The target is the DUF1845 domain-containing protein from Pseudomonadaceae.

Target sequence: MAEKQSIPRRFKYSTPSLAGTLVLNTEQAKRFGGNTFDTLTTSLFTIDVMARKMAKHNKSFNLKAVEDAVSSLIDSMKAEIAGEIQRMEHFLAAEKITSTVTYSNPMERKFRITSPEIKRVSDLINDFDRLIVLIDTAWLHGKLDSAEADEFRSKKVKAVTKCLKSLISHGMAARAKAYASPETADVQDEISKIEAEVAAEAKDREDAEAAEEAEELAQAV

Starting minibinder sequence: DEDDDDDDFDDRYIRRFQNRFQKYMYELYQDLKDNGMGDGSKRVFKEFNKLLSDPDVVSRILRDIDDEDDIEEAAEEFLEALKLLLQ

Predicted structure:
């Protein structure tokens, strides 16, 4: 069976994307901006392409229910974080606190917006980072003690983590559905392509970090 | 704070939760089958279990689950998502 050396179908697709950037100050938010964000990128893309495939080939398929389930998870969490940000900004203003904390090791990460929902998730992660900045600001100005600040940060980390894991679970269900039938072979090809692209980008980031580390050690000697 | 230090047992930790998660998923699949949600889901569960057999995937997705209620909740989230896709 040597005949199948033709160009794989995945090289023929022109996949659209926009440029996005995460700039994260806090260690809590930086955790979401690493491998978890890679997984979210493929998960949300997979949900989108699989749901649209189902809707195209089954008129009774409820595309809106799938879209609403995903949007509700993201919007509910964004609304909770936005509400907490507004409360913290009001609190700091009432306390006449005008200087905010700065961080010694912020993270900048470029990414491709390959589905509309990954942009909204990146906004959620940026908002979460801002909330932690406000909590740290109140803490260092003596308006929250260490136990209060720890509890507040931990509660919001846990809430955002649950939201992101729910999105990943939806992506895993969509992926499993896509690979369960030969009728979704075109969806399998699109998933394989995005997974390979995300893995290659992650590898490039790991290699760049390793090269910087080796250069720093060589200069220290 | 102290939660970060508990991640140092990653390989054993991941394997334990992976096995427990697959056990809960199998039990939930049997329940769906008994309630007539049918053979359409069987291939989906097979593909899902293949995905979960990759420890790198599990570590990125489920690594912070540290008690049985979190594992059960994750399995239920998967099944609710799957119901939306199965009609």
């Amino acid at each position: 069976m040597a005949e199948k050396q033709s160009i794989p179908r995945r090289f023929k697709y022109s996949t659209p994307s926009l440029a996005g950037t995460l700039v994260l100050n806090t260690e809590q938010a930086k955790r979401f901006g690493g491998n978890t964000f890679d997984t979210l990128t493929t998960s949300l893309f997979t949900i989108d392409v699989m749901a649209r495939k189902m809707a195209k080939h089954n008129k009774s398929f409820n595309l809106k229910a799938v879209e609403d389930a995903v949007s509700s998870l993201i919007d509910s969490m964004k609304a909770e974080i936005a509400g907490e940000i507004q409360r913290m900004e009001h609190f700091l203003a009432a306390e006449k606190i005008t200087s905010t904390v700065t961080y010694s090791n912020p993270m900048e990460r470029k990414f491709r917006i390959t589905s509309p929902e990954i942009k909204r998730v990146s906004d959620l992660i940026n908002d979460f980072d801002r909330l932690i900045v406000l909590i740290d600001t109140a803490w260092l100005h003596g308006k929250l003690d260490s136990a209060e600040a720890d509890e507040f940060r931990s509660k919001k980390v846990k809430a955002v983590t649950k939201c992101l894991k729910s999105l990943i679970s939806h992506g895993m269900a969509a992926r499993a559905k896509a690979y369960a039938s030969p009728e979704t072979a075109d969806v399998q090809d699109e998933i394989s392509k995005i997974e390979a692209e995300v893995a290659a980008e992650a590898k490039d980031r790991e290699d760049a970090e390793a090269a910087e580390e080796a250069e720093e050690l060589a200069q220290a000697v | 704070d102290e939660d970060d230090d508990d991640d140092d047992f990653d390989d054993r930790y991941i394997r334990r939760f992976q096995n427990r998660f697959q056990k809960y998923m199998y039990e939930l699949y049997q329940d769906l089958k008994d309630n007539g949600m049918g053979d359409g889901s069987k291939r989906v569960f097979k593909e899902f279990n293949k995905l979960l057999s990759d420890p790198d995937v599990v570590s990125r997705i489920l690594r912070d689950i540290d008690d049985e209620d979190d594992i059960e909740e994750a399995a239920e989230e998967f099944l609710e998502a799957l119901k939306l896709l199965l009609q």

Every structure and every effect on binding described here was computed, not measured in an experiment.

The first variant, L85R, was a poorer predicted binder than the starting design. It put a charged side chain in place of a hydrophobic one on the binder's fourth helix. Neither sequence could be placed reliably on the target, so contacts offered no explanation.

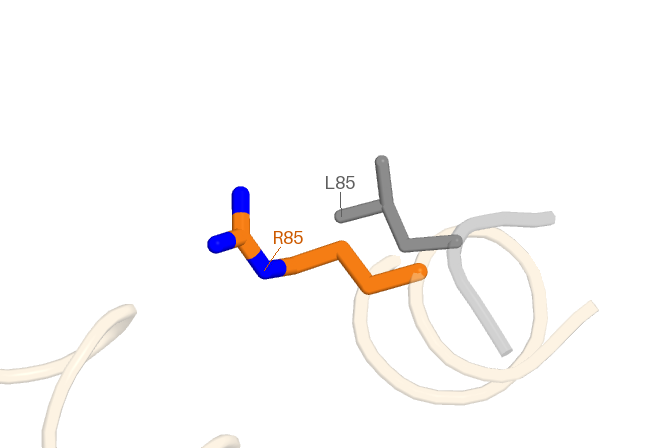
L85R, with the old binder laid onto the new pose and no target residue close enough to draw; close-ups show old side chains in gray, new ones in orange and target residues in blue. The close-ups each come from a single predicted structure, whose polar contacts are dashed; the text counts only contacts that most of the models share.

R60L was predicted to be harmless. The new leucine, on the binder's third helix, lay against target Thr36 and Thr39, whose methyl groups can suit a nonpolar partner. This brought no clear gain, and the starting design remained the current lead.

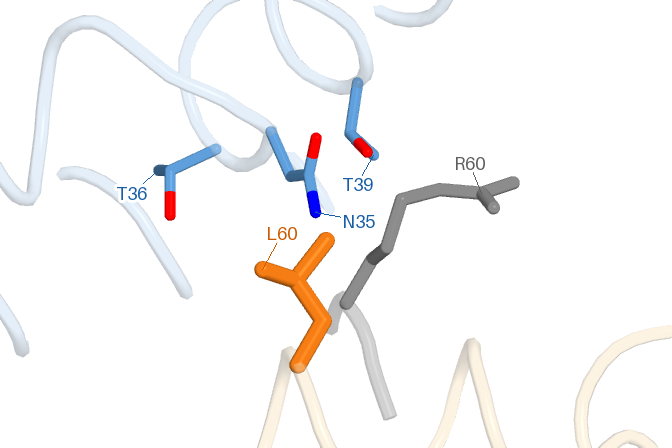
R60L beside target Asn35, Thr36 and Thr39.

L51M was predicted to be helpful and became the current lead. Where the starting design had no dependable placement, Met51 on the binder's second helix rested against target Met172 and Arg175. Its flexible side chain may have fitted well between the target methionine and the aliphatic stem of the arginine.

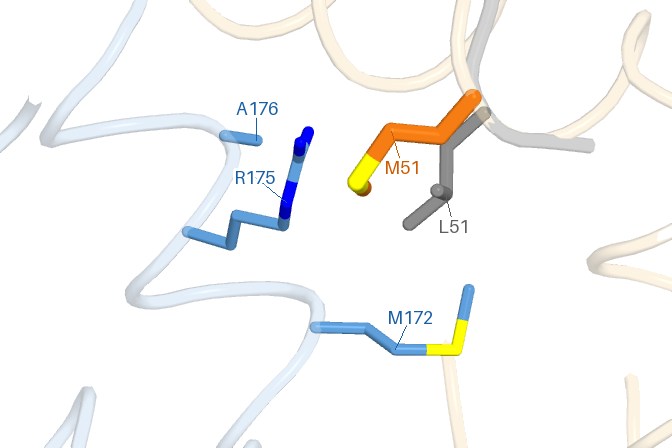
L51M with target Met172, Arg175 and Ala176.

D64V+E77A gave a better predicted binder, and both substitutions were kept. On the third helix, Asp64 had only grazed target Arg31, Thr36 and Thr161, whereas Val64 nestled against Thr36, Lys165 and Ile168 and made a backbone hydrogen bond to Lys165. On the fourth helix, Ala77 lost the glutamate's hydrogen bond to target Ser166 but stayed against it. Binder Phe21, Arg63 and Asp70 also gained contacts, with target Met172, Asn35 and Lys165 respectively. Valine plausibly suited its partly nonpolar surroundings, though neither substitution was tested alone.

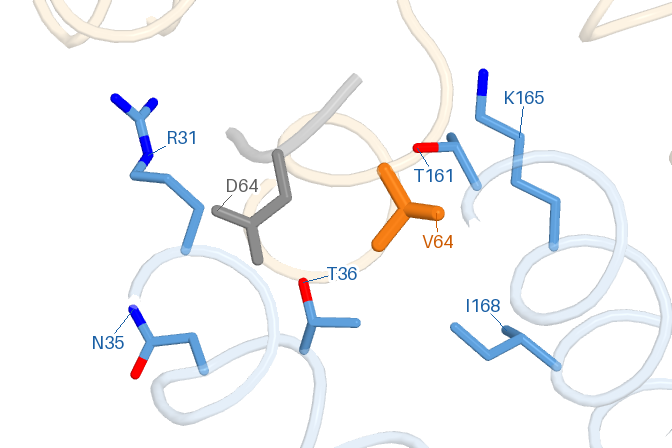
D64V among target Arg31, Asn35, Thr36, Thr161, Lys165 and Ile168.

I61L+R63D, both on the third helix, was predicted to be advantageous and was carried forward. Leu61 met target Met172 as the isoleucine had. Asp63 gave up the arginine's hydrogen bond to target Asn35 and merely brushed Asn35 and Thr36, while binder Arg43 reached target Ala180. That hydrogen bond was evidently dispensable, but the source of the gain was unclear.

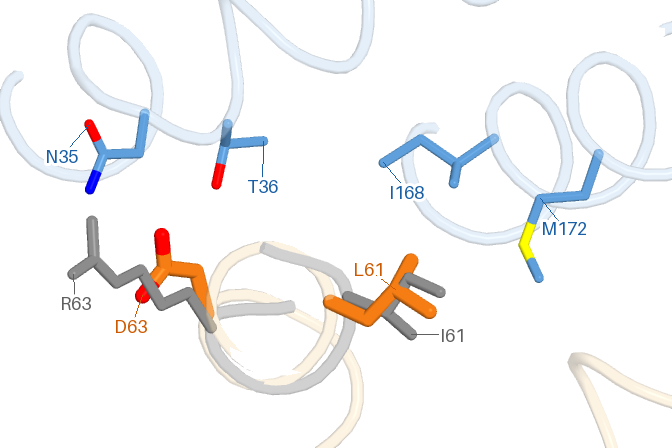
R63D and I61L with target Asn35, Thr36, Ile168 and Met172.

S41G+D70Q was predicted to be severely damaging, and the variant had no reliable pose. Ser41 on the second helix had made no lasting target contact, but Asp70 on the fourth had formed a salt bridge with target Lys165, which neutral glutamine cannot do. Glycine may also have loosened the second helix, so either substitution could have contributed.

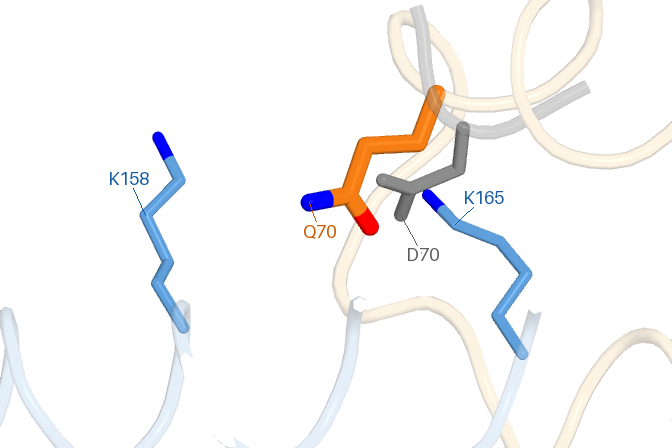
D70Q, laid onto the earlier design's pose, with target Lys158 and Lys165.

E47K+D70L+F78W was a far poorer predicted binder, again without a convincing placement. In the current lead, Glu47 on the second helix lay along target Ala176, Tyr179 and Ala180, and Phe78 on the fourth covered Met172, Ala173 and Ala176. The variant reversed a charge, removed the salt bridge to target Lys165 and enlarged a ring at the interface, and these effects could not be separated.

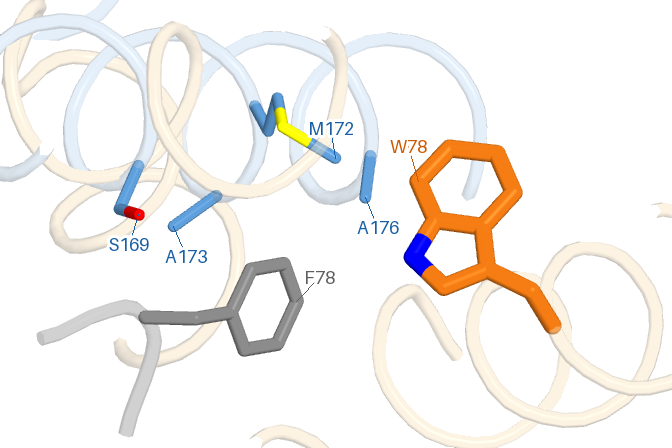
F78W, laid onto the earlier design's pose, with target Ser169, Met172, Ala173 and Ala176.

R43M+L84D was predicted to be very harmful, and it too left the pose uncertain. Arg43 on the second helix had touched target Ala180, and Leu84 on the fourth had leaned on target Val66. A carboxylate against valine seemed the likelier problem, since it loses water without gaining a polar partner, but the methionine could not be ruled out.

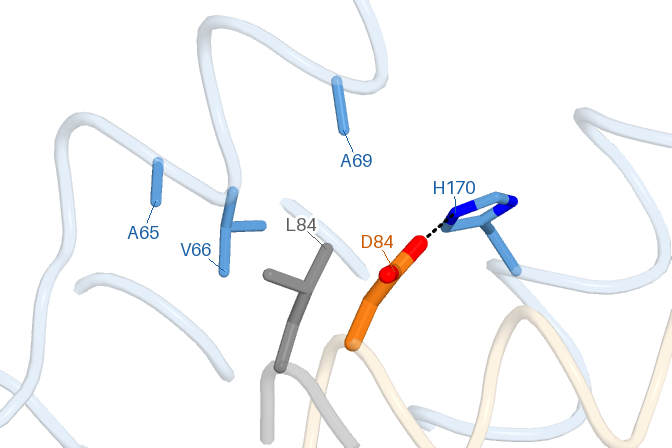
L84D near target Ala65, Val66, Ala69 and His170.

D70P+A81L was predicted to be tolerated, with no clear gain, and was not kept. Pro70 lost the salt bridge and scarcely reached target Lys165. Further along the fourth helix, Ala81 had touched target His170, and Leu81 extended this to target Ile47 and Ala173. Binder Ala77 gained a backbone hydrogen bond to His170, binder Glu80 also met that histidine, and binder Leu85 shifted from target Ala173 to Lys177. The new contacts may have offset the lost bridge, or proline may have suited this early position in the helix.

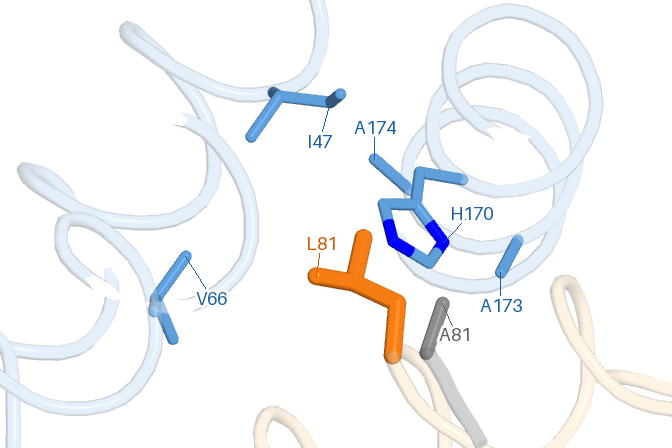
A81L among target Ile47, Val66, His170, Ala173 and Ala174.

R60Q+L61M+L84V made a much poorer predicted binder. Gln60 only skimmed target Thr39, as the arginine had, and Met61 stayed against target Met172. Val84 kept the leucine's contact with target Val66 and added Ala65. Valine is shorter and favors helices less than leucine, but the contacts did not account for so large a loss.

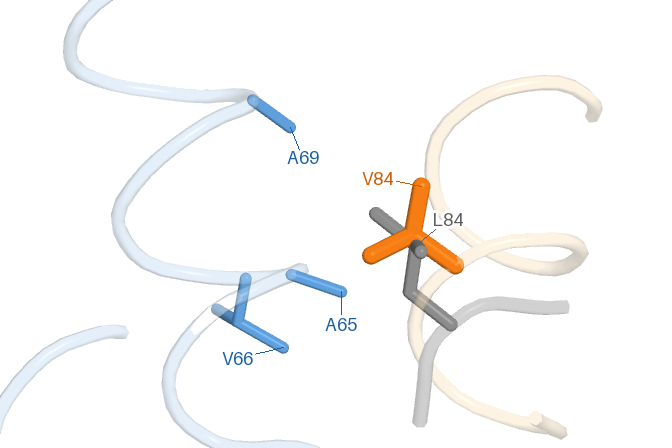
L84V with target Ala65, Val66 and Ala69.

D6E+Y26A+R43A was predicted to be highly advantageous and became the current lead. Positions 6 and 26, on the binder's first helix, made no persistent target contact before or after, and Ala43 touched target Ala180 as Arg43 had. Contacts therefore did not explain the gain. Better helix formation or less positive charge near the basic target helix may have helped, but no single substitution could be credited.

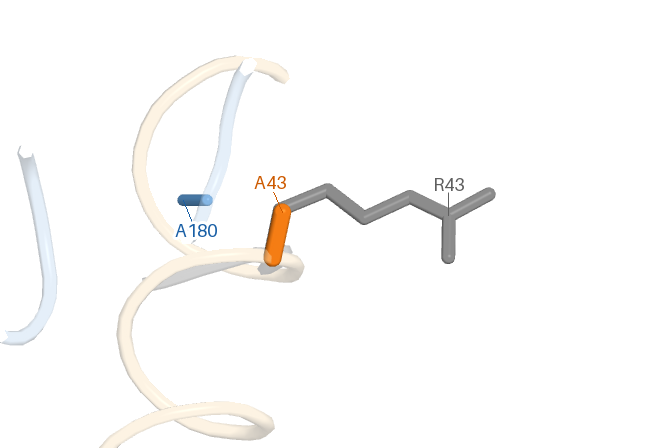
R43A facing target Ala180.

G40E+V57I+R60K was predicted to be harmless but no improvement, so the current lead stood. Position 40 on the second helix stayed clear of the target. On the third helix, Ile57 just reached target Arg175, where valine had made no steady contact, and Lys60 grazed target Thr39 like the arginine. All three sat at or beyond the edge of the interface.

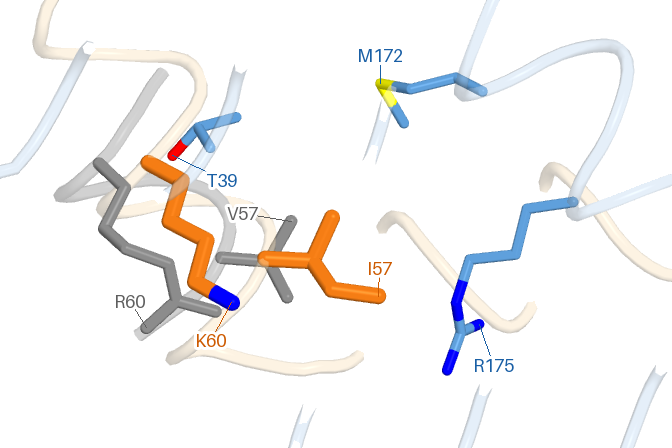
R60K and V57I with target Thr39, Met172 and Arg175.

For V64W+L86Y, the predicted effect was strongly harmful. Val64 had rested on target Thr36, and Trp64 reached Lys165 and Ile168 as well. At the end of the fourth helix, Tyr86 replaced leucine's packing against target Lys177 with a hydrogen bond. Binder Leu82 and Leu85 gained contacts, including a backbone hydrogen bond from Leu85 to target Asn62. However, binder Ile65 left target Lys165, Ala77 left Ser166, and Ala74 lost its backbone hydrogen bond to Ser169. The larger rings may have tilted the fourth helix out of its close fit.

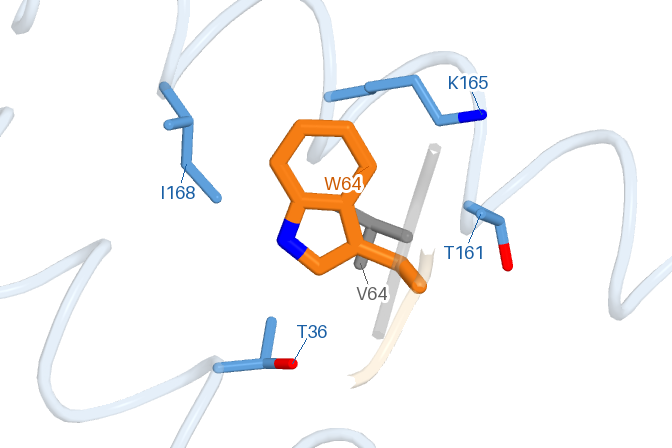
V64W with target Thr36, Thr161, Lys165 and Ile168.

A74T was a poorer predicted binder than the current lead. Ala74 on the fourth helix had made a backbone hydrogen bond to target Ser169, whereas Thr74 made only glancing contact with Lys165 and Ser169. Binder Ile65, Ala77 and Leu85 lost their contacts with target Lys165, Ser166 and Ala174 respectively, and new contacts from binder Asp63, Ala81 and Leu85 did not make up for it. A branched side chain probably kept the helices from approaching as closely.

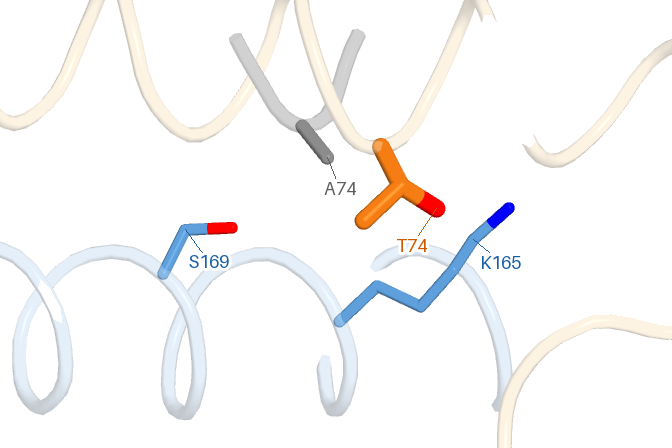
A74T beside target Lys165 and Ser169.

Q22S+S41A+F78A was predicted to be very damaging. Positions 22 and 41, on the first and second helices, had no stable target contact in either form. Phe78 had covered target Met172 and Ala173, but Ala78 hardly reached Ser169 and Ala173. Binder Phe48 and Leu82 picked up contacts with Ala173, and Phe48 with target Ala176 too. A gap left by the ring was the most plausible cause, although F78A was not tested alone.

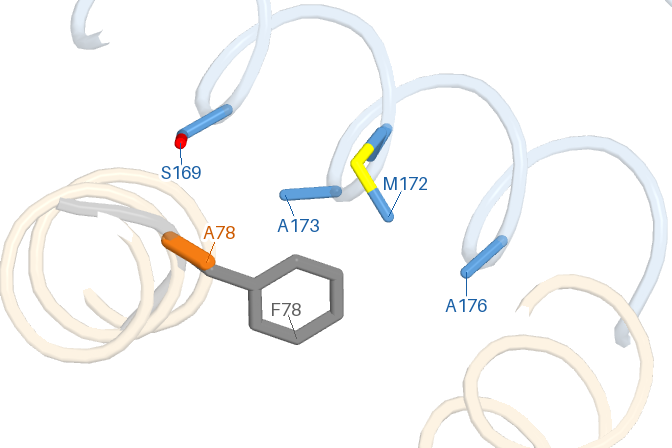
F78A with target Ser169, Met172, Ala173 and Ala176.

A77F+L86V yielded a far poorer predicted binder with no trustworthy pose. Ala77 had sat against target Ser166, and Leu86 against target Lys177. A rigid ring may not have fitted at position 77, and the shorter valine may have lost the lysine contact.

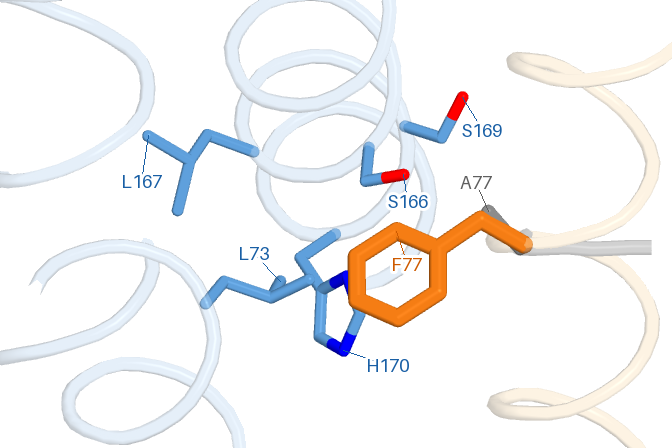
A77F, laid onto the earlier design's pose, with target Leu73, Ser166, Leu167, Ser169 and His170.

D70G was predicted to be severely harmful, and the binder could no longer be placed with confidence. Asp70 had both lain against target Lys165 and formed a salt bridge with it. Since proline had been tolerated here alongside A81L, the bridge alone may not explain the loss. Glycine probably also made the start of the fourth helix more flexible.

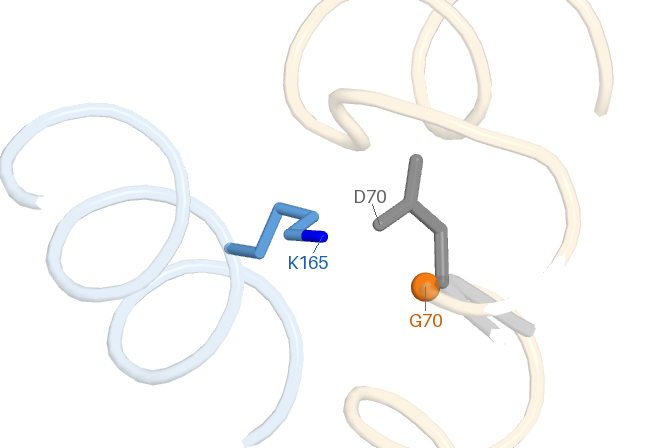
D70G, laid onto the earlier design's pose, with target Lys165.

G40E was predicted to be helpful and was kept, although it had brought no gain when combined with V57I+R60K. Neither glycine nor glutamate held a target contact, and binder Met51 lost its contact with target Arg175. Contacts did not explain the improvement, but replacing glycine may have steadied the second helix.

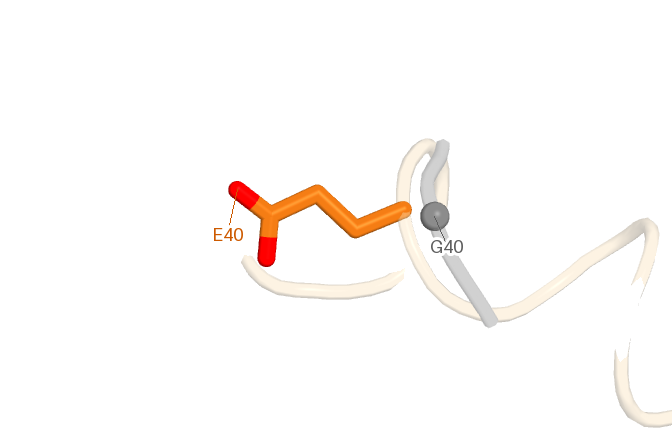
G40E, with no target residue close enough to draw.

That variant was the best overall, a far better predicted binder than the starting design, with a confidently modelled interface. It carried D6E+Y26A+G40E+R43A+L51M+I61L+R63D+D64V+E77A.

Final sequence: DEDDDEDDFDDRYIRRFQNRFQKYMAELYQDLKDNGMGDESKAVFKEFNKMLSDPDVVSRLLDVIDDEDDIEEAAEAFLEALKLLLQ

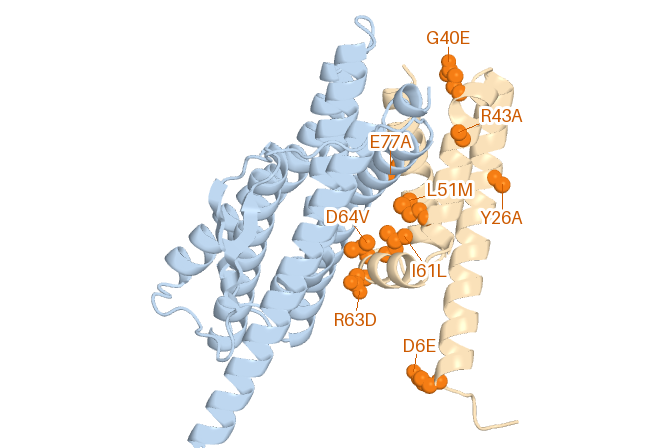
The whole final complex, with the target in pale blue, the binder in pale orange and side chains that differ from the start as orange spheres.

The predictions favored a binder that covered the target helix from Lys165 to Ala180. Target Met172 gathered the binder's hydrophobic Phe21, Phe48, Met51, Leu61 and Phe78, while binder Ala43, Val44 and Glu47 lined the stretch from Ala176 to Ala180. Target Lys165 paired with acidic binder Asp70 and Glu73. Small residues were favored at binder positions 74 and 77, next to target Ser169 and Ser166, whereas position 81 accepted leucine alongside D70P. Aliphatic side chains completed the interface, with binder Val64 on target Thr36, Leu84 on Val66, Leu85 on Ala173 and Ala174, and Leu86 on Lys177.

On the binder, the clearest things to avoid were glycine at position 70 and threonine at 74. Combined variants also argued, less directly, against large rings at 64, 77 and 86, against enlarging or shrinking Phe78, and against aspartate or valine at 84. Added contacts did not guarantee better predicted binding, and substitutions away from the interface could improve it.